# Designing a minibinder against a Longimicrobium DUF6155 protein

The target is a DUF6155 family protein from Longimicrobium sp., possibly a single domain of it.

Target sequence: MSSIQRRELKAFLNQLSKEQIIEQVAALCDAVPQAADFYRTKLRAGDDAKVAEEYKEKIRREFARRSTGGFRLSSTRKLVTDFDKIAASAATPVDLMLTYVEEGLDAVLYVGALDASFANSMVSMYRNAVHRIVQHDLQAEYGARCDALRAKGAPLGWALGDGLDEIYMEYLFDDPLEA

The site lies near its C-terminus. Asp147, Arg150, Ala151, Ala154, Asp165, Glu166, Tyr168, Met169 and Glu170 sit in helices, followed by a loop from Phe173 to Leu177.

Starting binder: DEEKVKKLFKKILDKIFEEIREKGGSISLLIETFKETVKELGVEDEKIYKKLRKYFKKFVKEYKKKNK

Backbone model:
């Protein structure tokens, strides 16, 4: 957190009129795109998915990017955590997490090169998604997608493919039969 | 009942070992073979399926220990 504490911010805002607070929020949204996205997810019921799609496109661009230095995994993961902070539901962050993993797997399968840092990033994000799925009982919505990602990663073996297999077996394999 | 589950799991294991001999062992191969064989055997009872999953998880754990 910055140097501003929640108590101090609250005291400042309580000195303002409603109209002044509205102006403060509008200025914040103008200056900080993420703040605007926060309100976009709240203003209309369906807009959470539209905002998520914009974040997915940024993730896709990073993994499609041709780079002599490789992928910028930290900043790309930040897209996921930033969206998670503003999301209106539990489901759309999971969708974004699994998109990160899917795009990363596709990128490595296309390039044919894999290092430990990349493998850890994919396994870690997959684990985050799976934990969120279990926490919010989203197995019916996302279980099959998690299984498909596990299977896609299987040829990569070692730390990545084995890591996905282990997470799936630990948390999702106990799900009921799919009809 | 319990005898039925053990007979079904024996069939699943037979198929798993056949696949390992033909394709080489991997945890992903074990998972896919289990799923396909459960379908082929027509397992529709959730209680039976849950017991088969429990046996399978134990098998995978032992397989990893012996093949690491």

The binder has 68 residues and three helices. All mutations are in the binder, and all residues numbered above 68 belong to the target. Each round modifies the template, the best design so far. Structures and effects on binding are presumably reasonable guesses from structure prediction, not measurements.

## Round 1: T37A/Y49A

Thr37 in helix 2 and Tyr49 in helix 3 both become alanine. Their original contacts are unknown, because the starting design cannot be placed reliably on the target.

The pair is computed to be favorable and becomes the template. The binder now docks, although neither alanine touches the target consistently. Smaller, helix-friendly side chains may help its helices settle, but the contacts do not explain the gain.

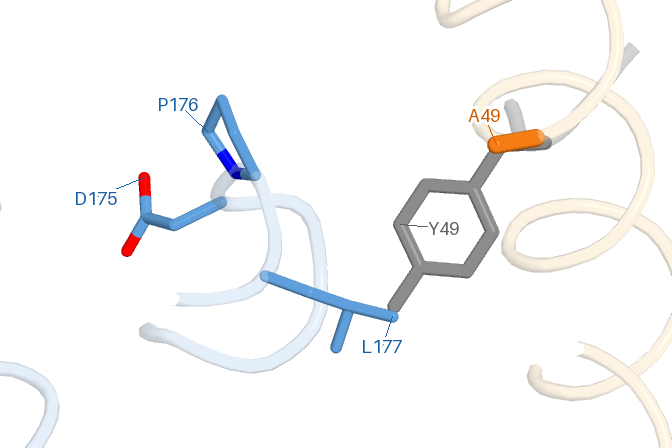
Y49A near target Asp175, Pro176 and Leu177, with the old side chain gray, the new one orange and target residues blue. Only one of the repeated predictions is pictured each time, with dashes for its possible hydrogen bonds; the text follows the consensus of the predictions, so the two can differ.

## Round 2: F34M/K64P

Phe34 in helix 2 rests against target Phe173, while Lys64 in helix 3 forms a salt bridge with Glu166.

These mutations are computed to be unfavorable, so the template stays. No dependable pose remains. Methionine gives up a ring-to-ring contact, and proline removes a charge and tends to break helices, so either could be responsible.

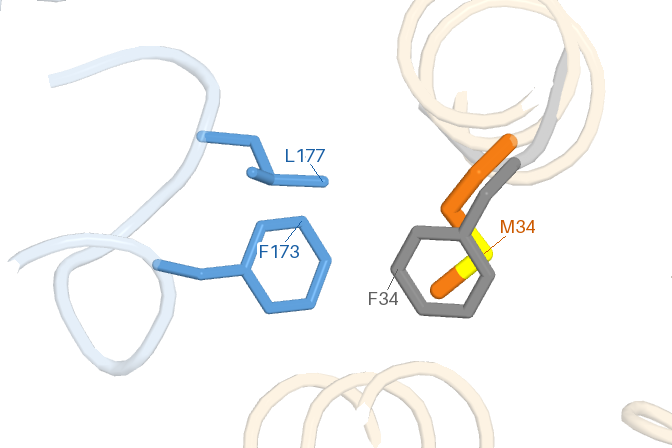
F34M beside target Phe173 and Leu177.

## Round 3: S28H/F56W

Ser28 in helix 2 hydrogen-bonds to target Arg150 and has a backbone hydrogen bond with Asp165. Phe56 in helix 3 lies against Met169 and Phe173.

The change is computed to be strongly unfavorable and is dropped. The binder's placement becomes uncertain. Both replacements are larger and may crowd the interface, though their effects cannot be separated.

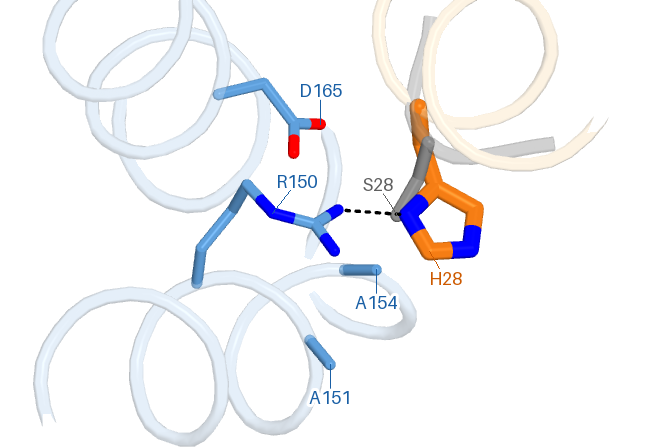
S28H among target Arg150, Ala151, Ala154 and Asp165.

## Round 4: E32D/K35Y

Both positions are in helix 2. Glu32 pairs with target Arg150 but sits near the like-charged Asp147. Lys35 does the reverse, pairing with Asp147 while close to Arg150.

Together the mutations are computed to be strongly favorable, giving a new template. The shorter Asp32 keeps the Arg150 salt bridge without approaching Asp147. Tyr35 hydrogen-bonds to Tyr168 and nestles against Phe173 and Leu177. Relief of both repulsions and the added nonpolar contact probably outweigh the loss of the Asp147 bridge and of a hydrogen bond from binder Lys57 to the Glu170 backbone.

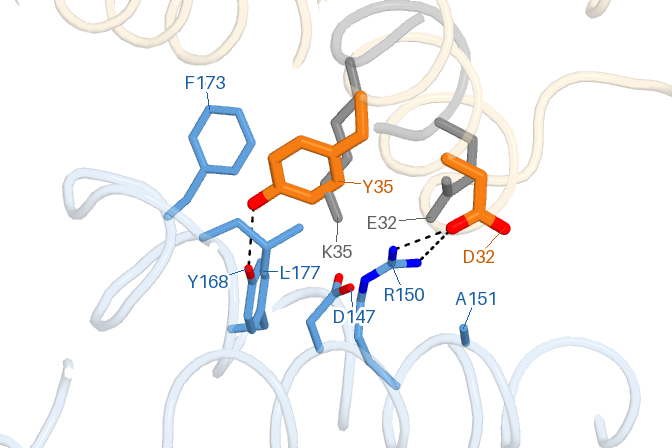
E32D and K35Y with target Asp147, Arg150, Tyr168, Phe173 and Leu177.

## Round 5: S28Y/F56M

In this template, Ser28 lies against target Ala154 and hydrogen-bonds with Arg150 and Asp165, largely through backbone atoms. Phe56 still covers Met169 and Phe173.

This combination is computed to be very unfavorable and is set aside. Tyr28 only grazes Asp162 and Asp165, and Met56 keeps Phe173 but misses Met169. Binder Tyr35 also loses Tyr168 and Leu177, despite new contacts from Ile31 and Lys57. A bulky ring at position 28 may push helix 2 out of place, but Met56 could contribute too.

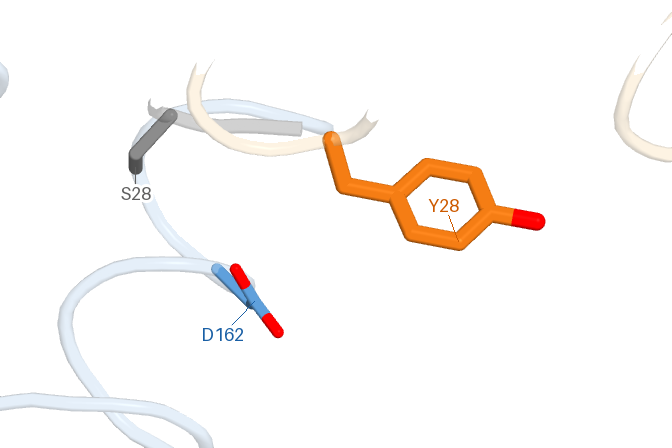
S28Y near target Asp162, with the old binder laid onto the new pose.

## Round 6: I31M/D32Y

Ile31 in helix 2 sits among target Arg150, Tyr168 and Met169, and its neighbor Asp32 bridges to Arg150.

The result is computed to be strongly unfavorable, leaving the template unchanged. The variant has no trustworthy docking position. Tyrosine cannot form the salt bridge, and flexible methionine may fill the space less well than branched isoleucine.

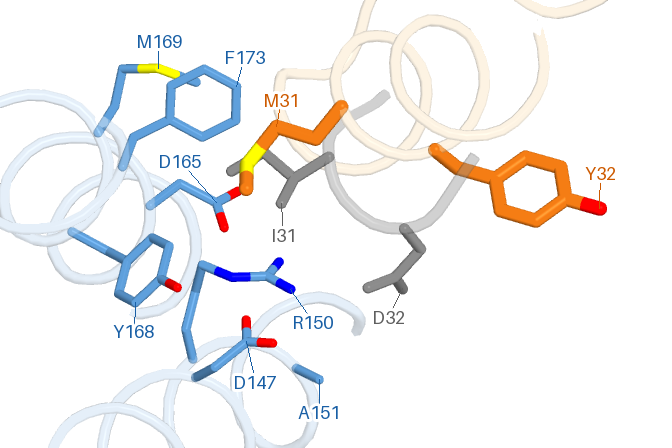
I31M and D32Y facing target Arg150, Tyr168 and Met169.

## Round 7: K7E/Y35H

Lys7 in helix 1 has no lasting contact with the target. Tyr35 hydrogen-bonds to target Tyr168 and touches Phe173 and Leu177.

The pair is computed to be unfavorable and is not kept. His35 retains Phe173 and Leu177 but loses the hydrogen bond, while binder Arg53 gains contact with Asp174. Glu7 stays off the interface. Histidine's shorter reach is a plausible cause, although the charge reversal at position 7 may also matter.

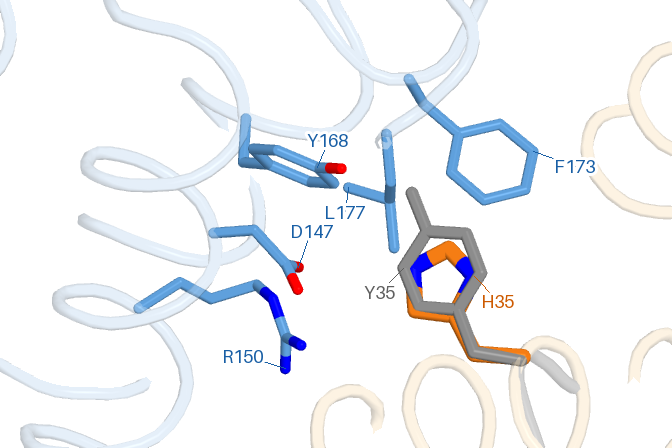
Y35H beside target Tyr168, Phe173 and Leu177.

## Round 8: F56H

Phe56, which spans target Met169 and Phe173, is changed on its own.

Histidine here is computed to be strongly unfavorable, and the template keeps phenylalanine. His56 reaches Phe173 but not Met169. Nearby hydrogen bonds rearrange, with binder Arg53 losing its bond to the Phe173 backbone and Lys57 shifting from the Met169 backbone to that of Glu170. A smaller, polar ring probably suits this nonpolar patch poorly.

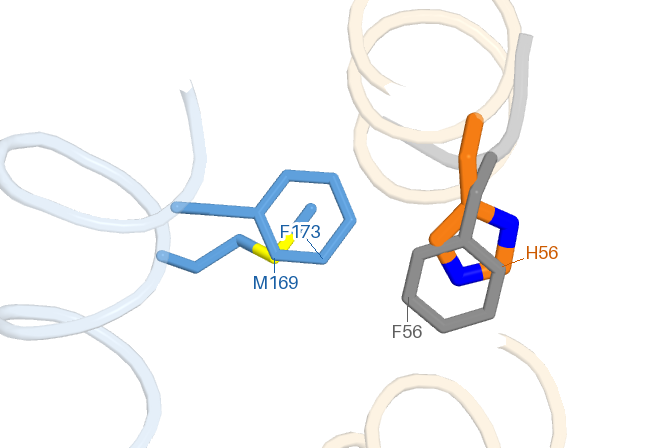
F56H against target Met169 and Phe173.

## Round 9: I27L/K64R

Ile27 in helix 2 leans on target Asp165, and Lys64 now only brushes Glu166.

The double mutation is computed to be favorable and is carried forward. Leu27 extends across Asp165, Glu166 and Met169, Arg64 makes a salt bridge with Glu166, and binder Lys57 gains contact with Asp174. Leucine's different branching and arginine's longer reach may both help cover this acidic stretch.

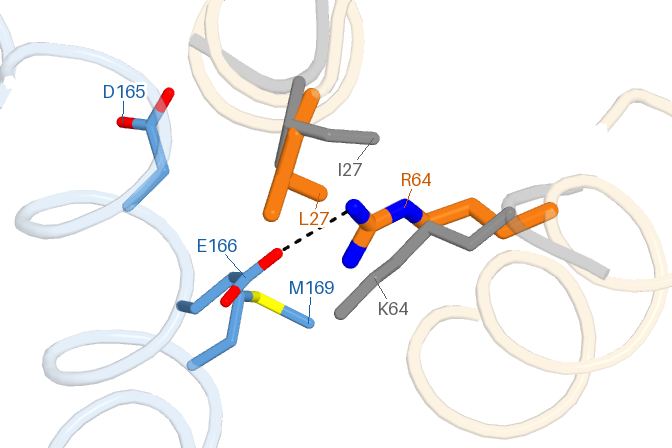
I27L and K64R with target Asp165, Glu166 and Met169.

## Round 10: F9Y

Phe9 lies in helix 1 and makes no regular contact with the target.

Tyrosine is computed to be about neutral, so the template is retained. Tyr9 also stays clear of the target, and binder Lys57 loses its contact with Asp174. The added hydroxyl apparently has little to offer this far from the site.

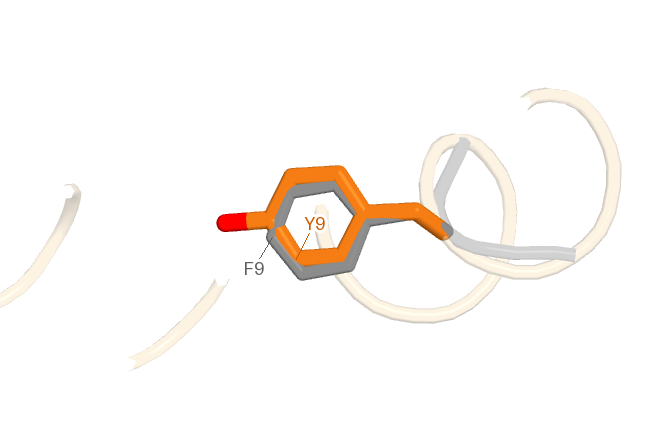
F9Y, with no target residue close enough to be drawn.

## Round 11: I16V

Ile16, also in helix 1, has no consistent partner on the target.

Shortening it to valine is computed to be favorable, and this variant becomes the template. Val16 does not reach the target either, but contacts shift elsewhere. Binder Ile31 gains Tyr168 and Arg53 gains Asp174 and Asp175, while Leu27 and Phe56 lose Met169. A small adjustment between the binder's helices may be responsible, though the contacts give no direct explanation.

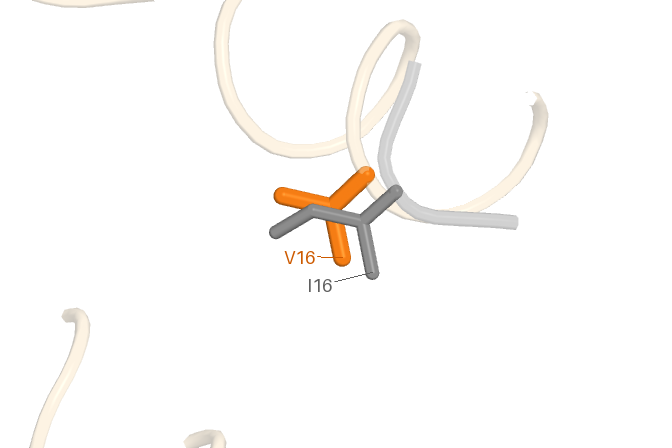
I16V, with no target residue near enough to show.

## Round 12: F56D/V60A

These helix 3 residues meet the target's nonpolar patch, Phe56 at Phe173 and Val60 at Met169.

Replacing them is computed to be highly unfavorable, and the variant is discarded. The binder adopts a different pose, in which Asp56 just skims target Ala36 and Ala60 has no stable partner. Losing nonpolar surface while bringing a negative charge to an acidic site probably undermines the original arrangement.

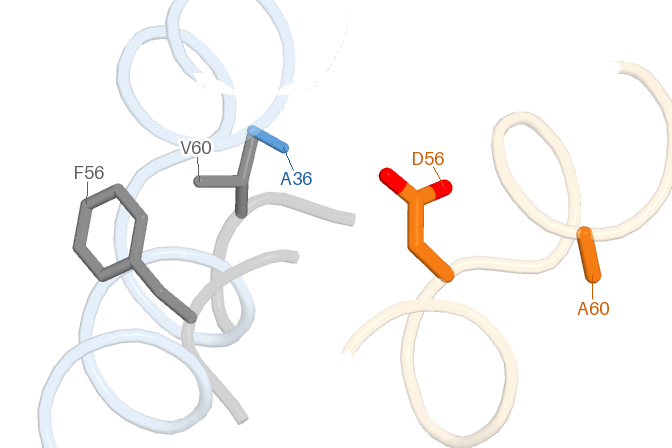
F56D and V60A with target Ala36, the old binder laid onto the new pose.

## Round 13: S28P/K68P

Ser28 has a backbone hydrogen bond with target Asp165. Lys68, at the binder's tail, makes no persistent contact.

The prolines are computed to be strongly unfavorable and are not adopted. The prediction no longer settles on a pose. Proline lacks a backbone NH and has a rigid ring, making position 28 the likelier cause, although it is not tested alone.

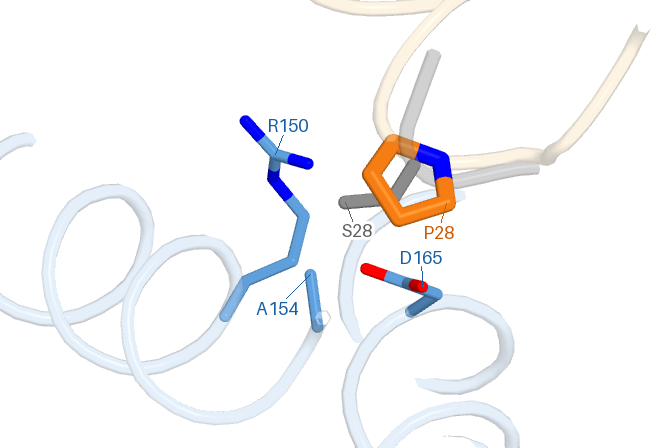
S28P near target Arg150, Ala154 and Asp165.

## Round 14: I31D

Ile31 is surrounded by target Arg150, Asp165, Tyr168 and Met169.

Aspartate in its place is computed to be strongly unfavorable, so isoleucine stays. The binder cannot be docked with any certainty. Even with Arg150 nearby, burying a carboxylate beside Asp165 and removing nonpolar contact is probably too costly.

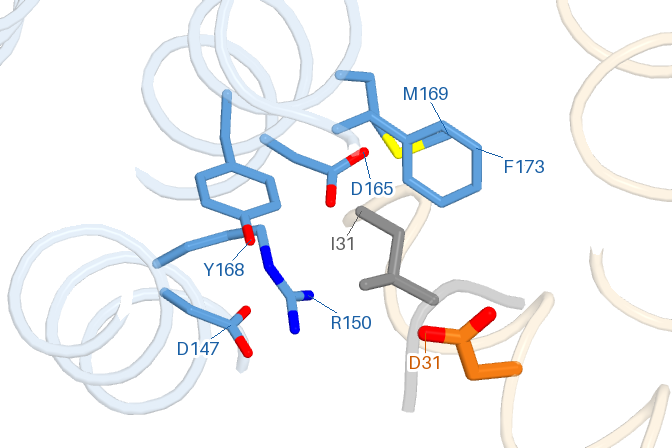
I31D among target Arg150, Asp165, Tyr168 and Met169.

## Round 15: D32T/Y35F

Asp32 holds the salt bridge to target Arg150. Tyr35 hydrogen-bonds to Tyr168 and fits against that residue, Phe173 and Leu177.

This pair is computed to be very unfavorable, and the template stands. Thr32 makes only glancing contact with Arg150. Phe35 keeps Phe173 and Leu177 but loses Tyr168, and binder Arg53 loses Asp175 and Pro176. The missing charge and missing hydroxyl are both plausible causes.

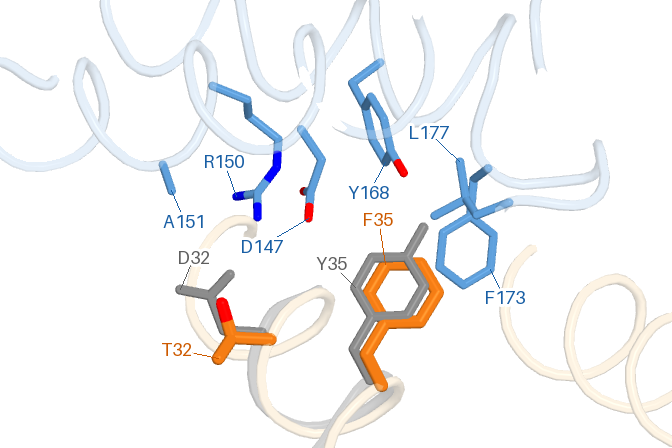
D32T and Y35F with target Arg150, Tyr168, Phe173 and Leu177.

## Round 16: D32T/Y35Q

Threonine again replaces Asp32, the partner of target Arg150. Glutamine replaces Tyr35, which contacts Tyr168, Phe173 and Leu177.

These mutations are also computed to be strongly unfavorable and are left out. Gln35 hydrogen-bonds to Asp147 and Arg150 instead, Thr32 scarcely reaches Arg150, and binder Arg53 loses Asp175. The new bonds apparently cannot replace the ring contacts and salt bridge. Because this round and the previous one share D32T, neither isolates position 35.

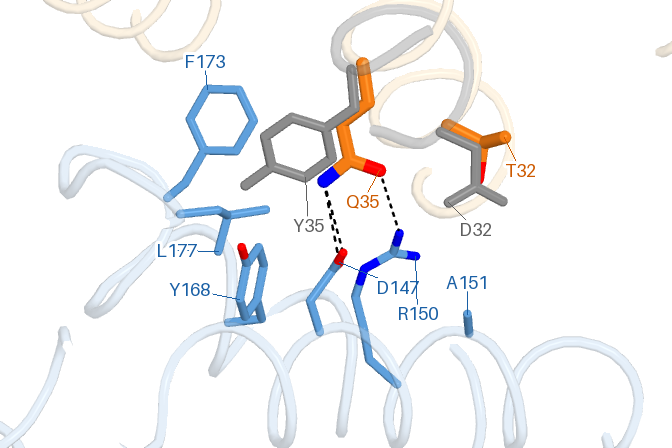
D32T and Y35Q with target Asp147, Arg150, Tyr168, Phe173 and Leu177.

## The best design

The template from round 11 is the best overall, carrying I16V/I27L/E32D/K35Y/T37A/Y49A/K64R. It is computed to be far more favorable than the start and has a confidently predicted interface.

Final sequence: DEEKVKKLFKKILDKVFEEIREKGGSLSLLIDTFYEAVKELGVEDEKIAKKLRKYFKKFVKEYRKKNK

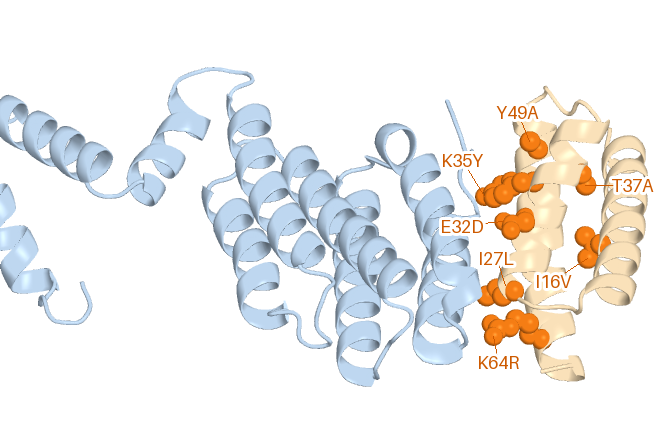
The final complex, with the target pale blue, the binder pale orange and side chains that differ from the start as orange spheres.

## What the target wants from a binder

The predictions favor nonpolar coverage of target Tyr168, Met169, Phe173 and Leu177 by helices 2 and 3. Binder Ile31 and Phe56 have the clearest support, since a polar replacement at either alone is strongly unfavorable. Phe34 and Val60 complete the patch, and Tyr35 offers both a ring and a hydroxyl that reaches Tyr168.

Around this core, the predictions favor matched charges: a short acid at binder position 32 for Arg150, Arg64 for Glu166, and Lys57 for Asp174. Binder Arg53 and Glu46 lie along the target's loop, while Leu27 and a small Ser28 sit against Asp165.

The predictions disfavor polar or charged groups at positions 31 and 56. Evidence from paired mutations also argues against bulk or proline at 28, proline in helix 3, and giving up the acid at 32 or the tyrosine at 35. Smaller side chains at 16, and at 37 and 49 together, are predicted to help without touching the target.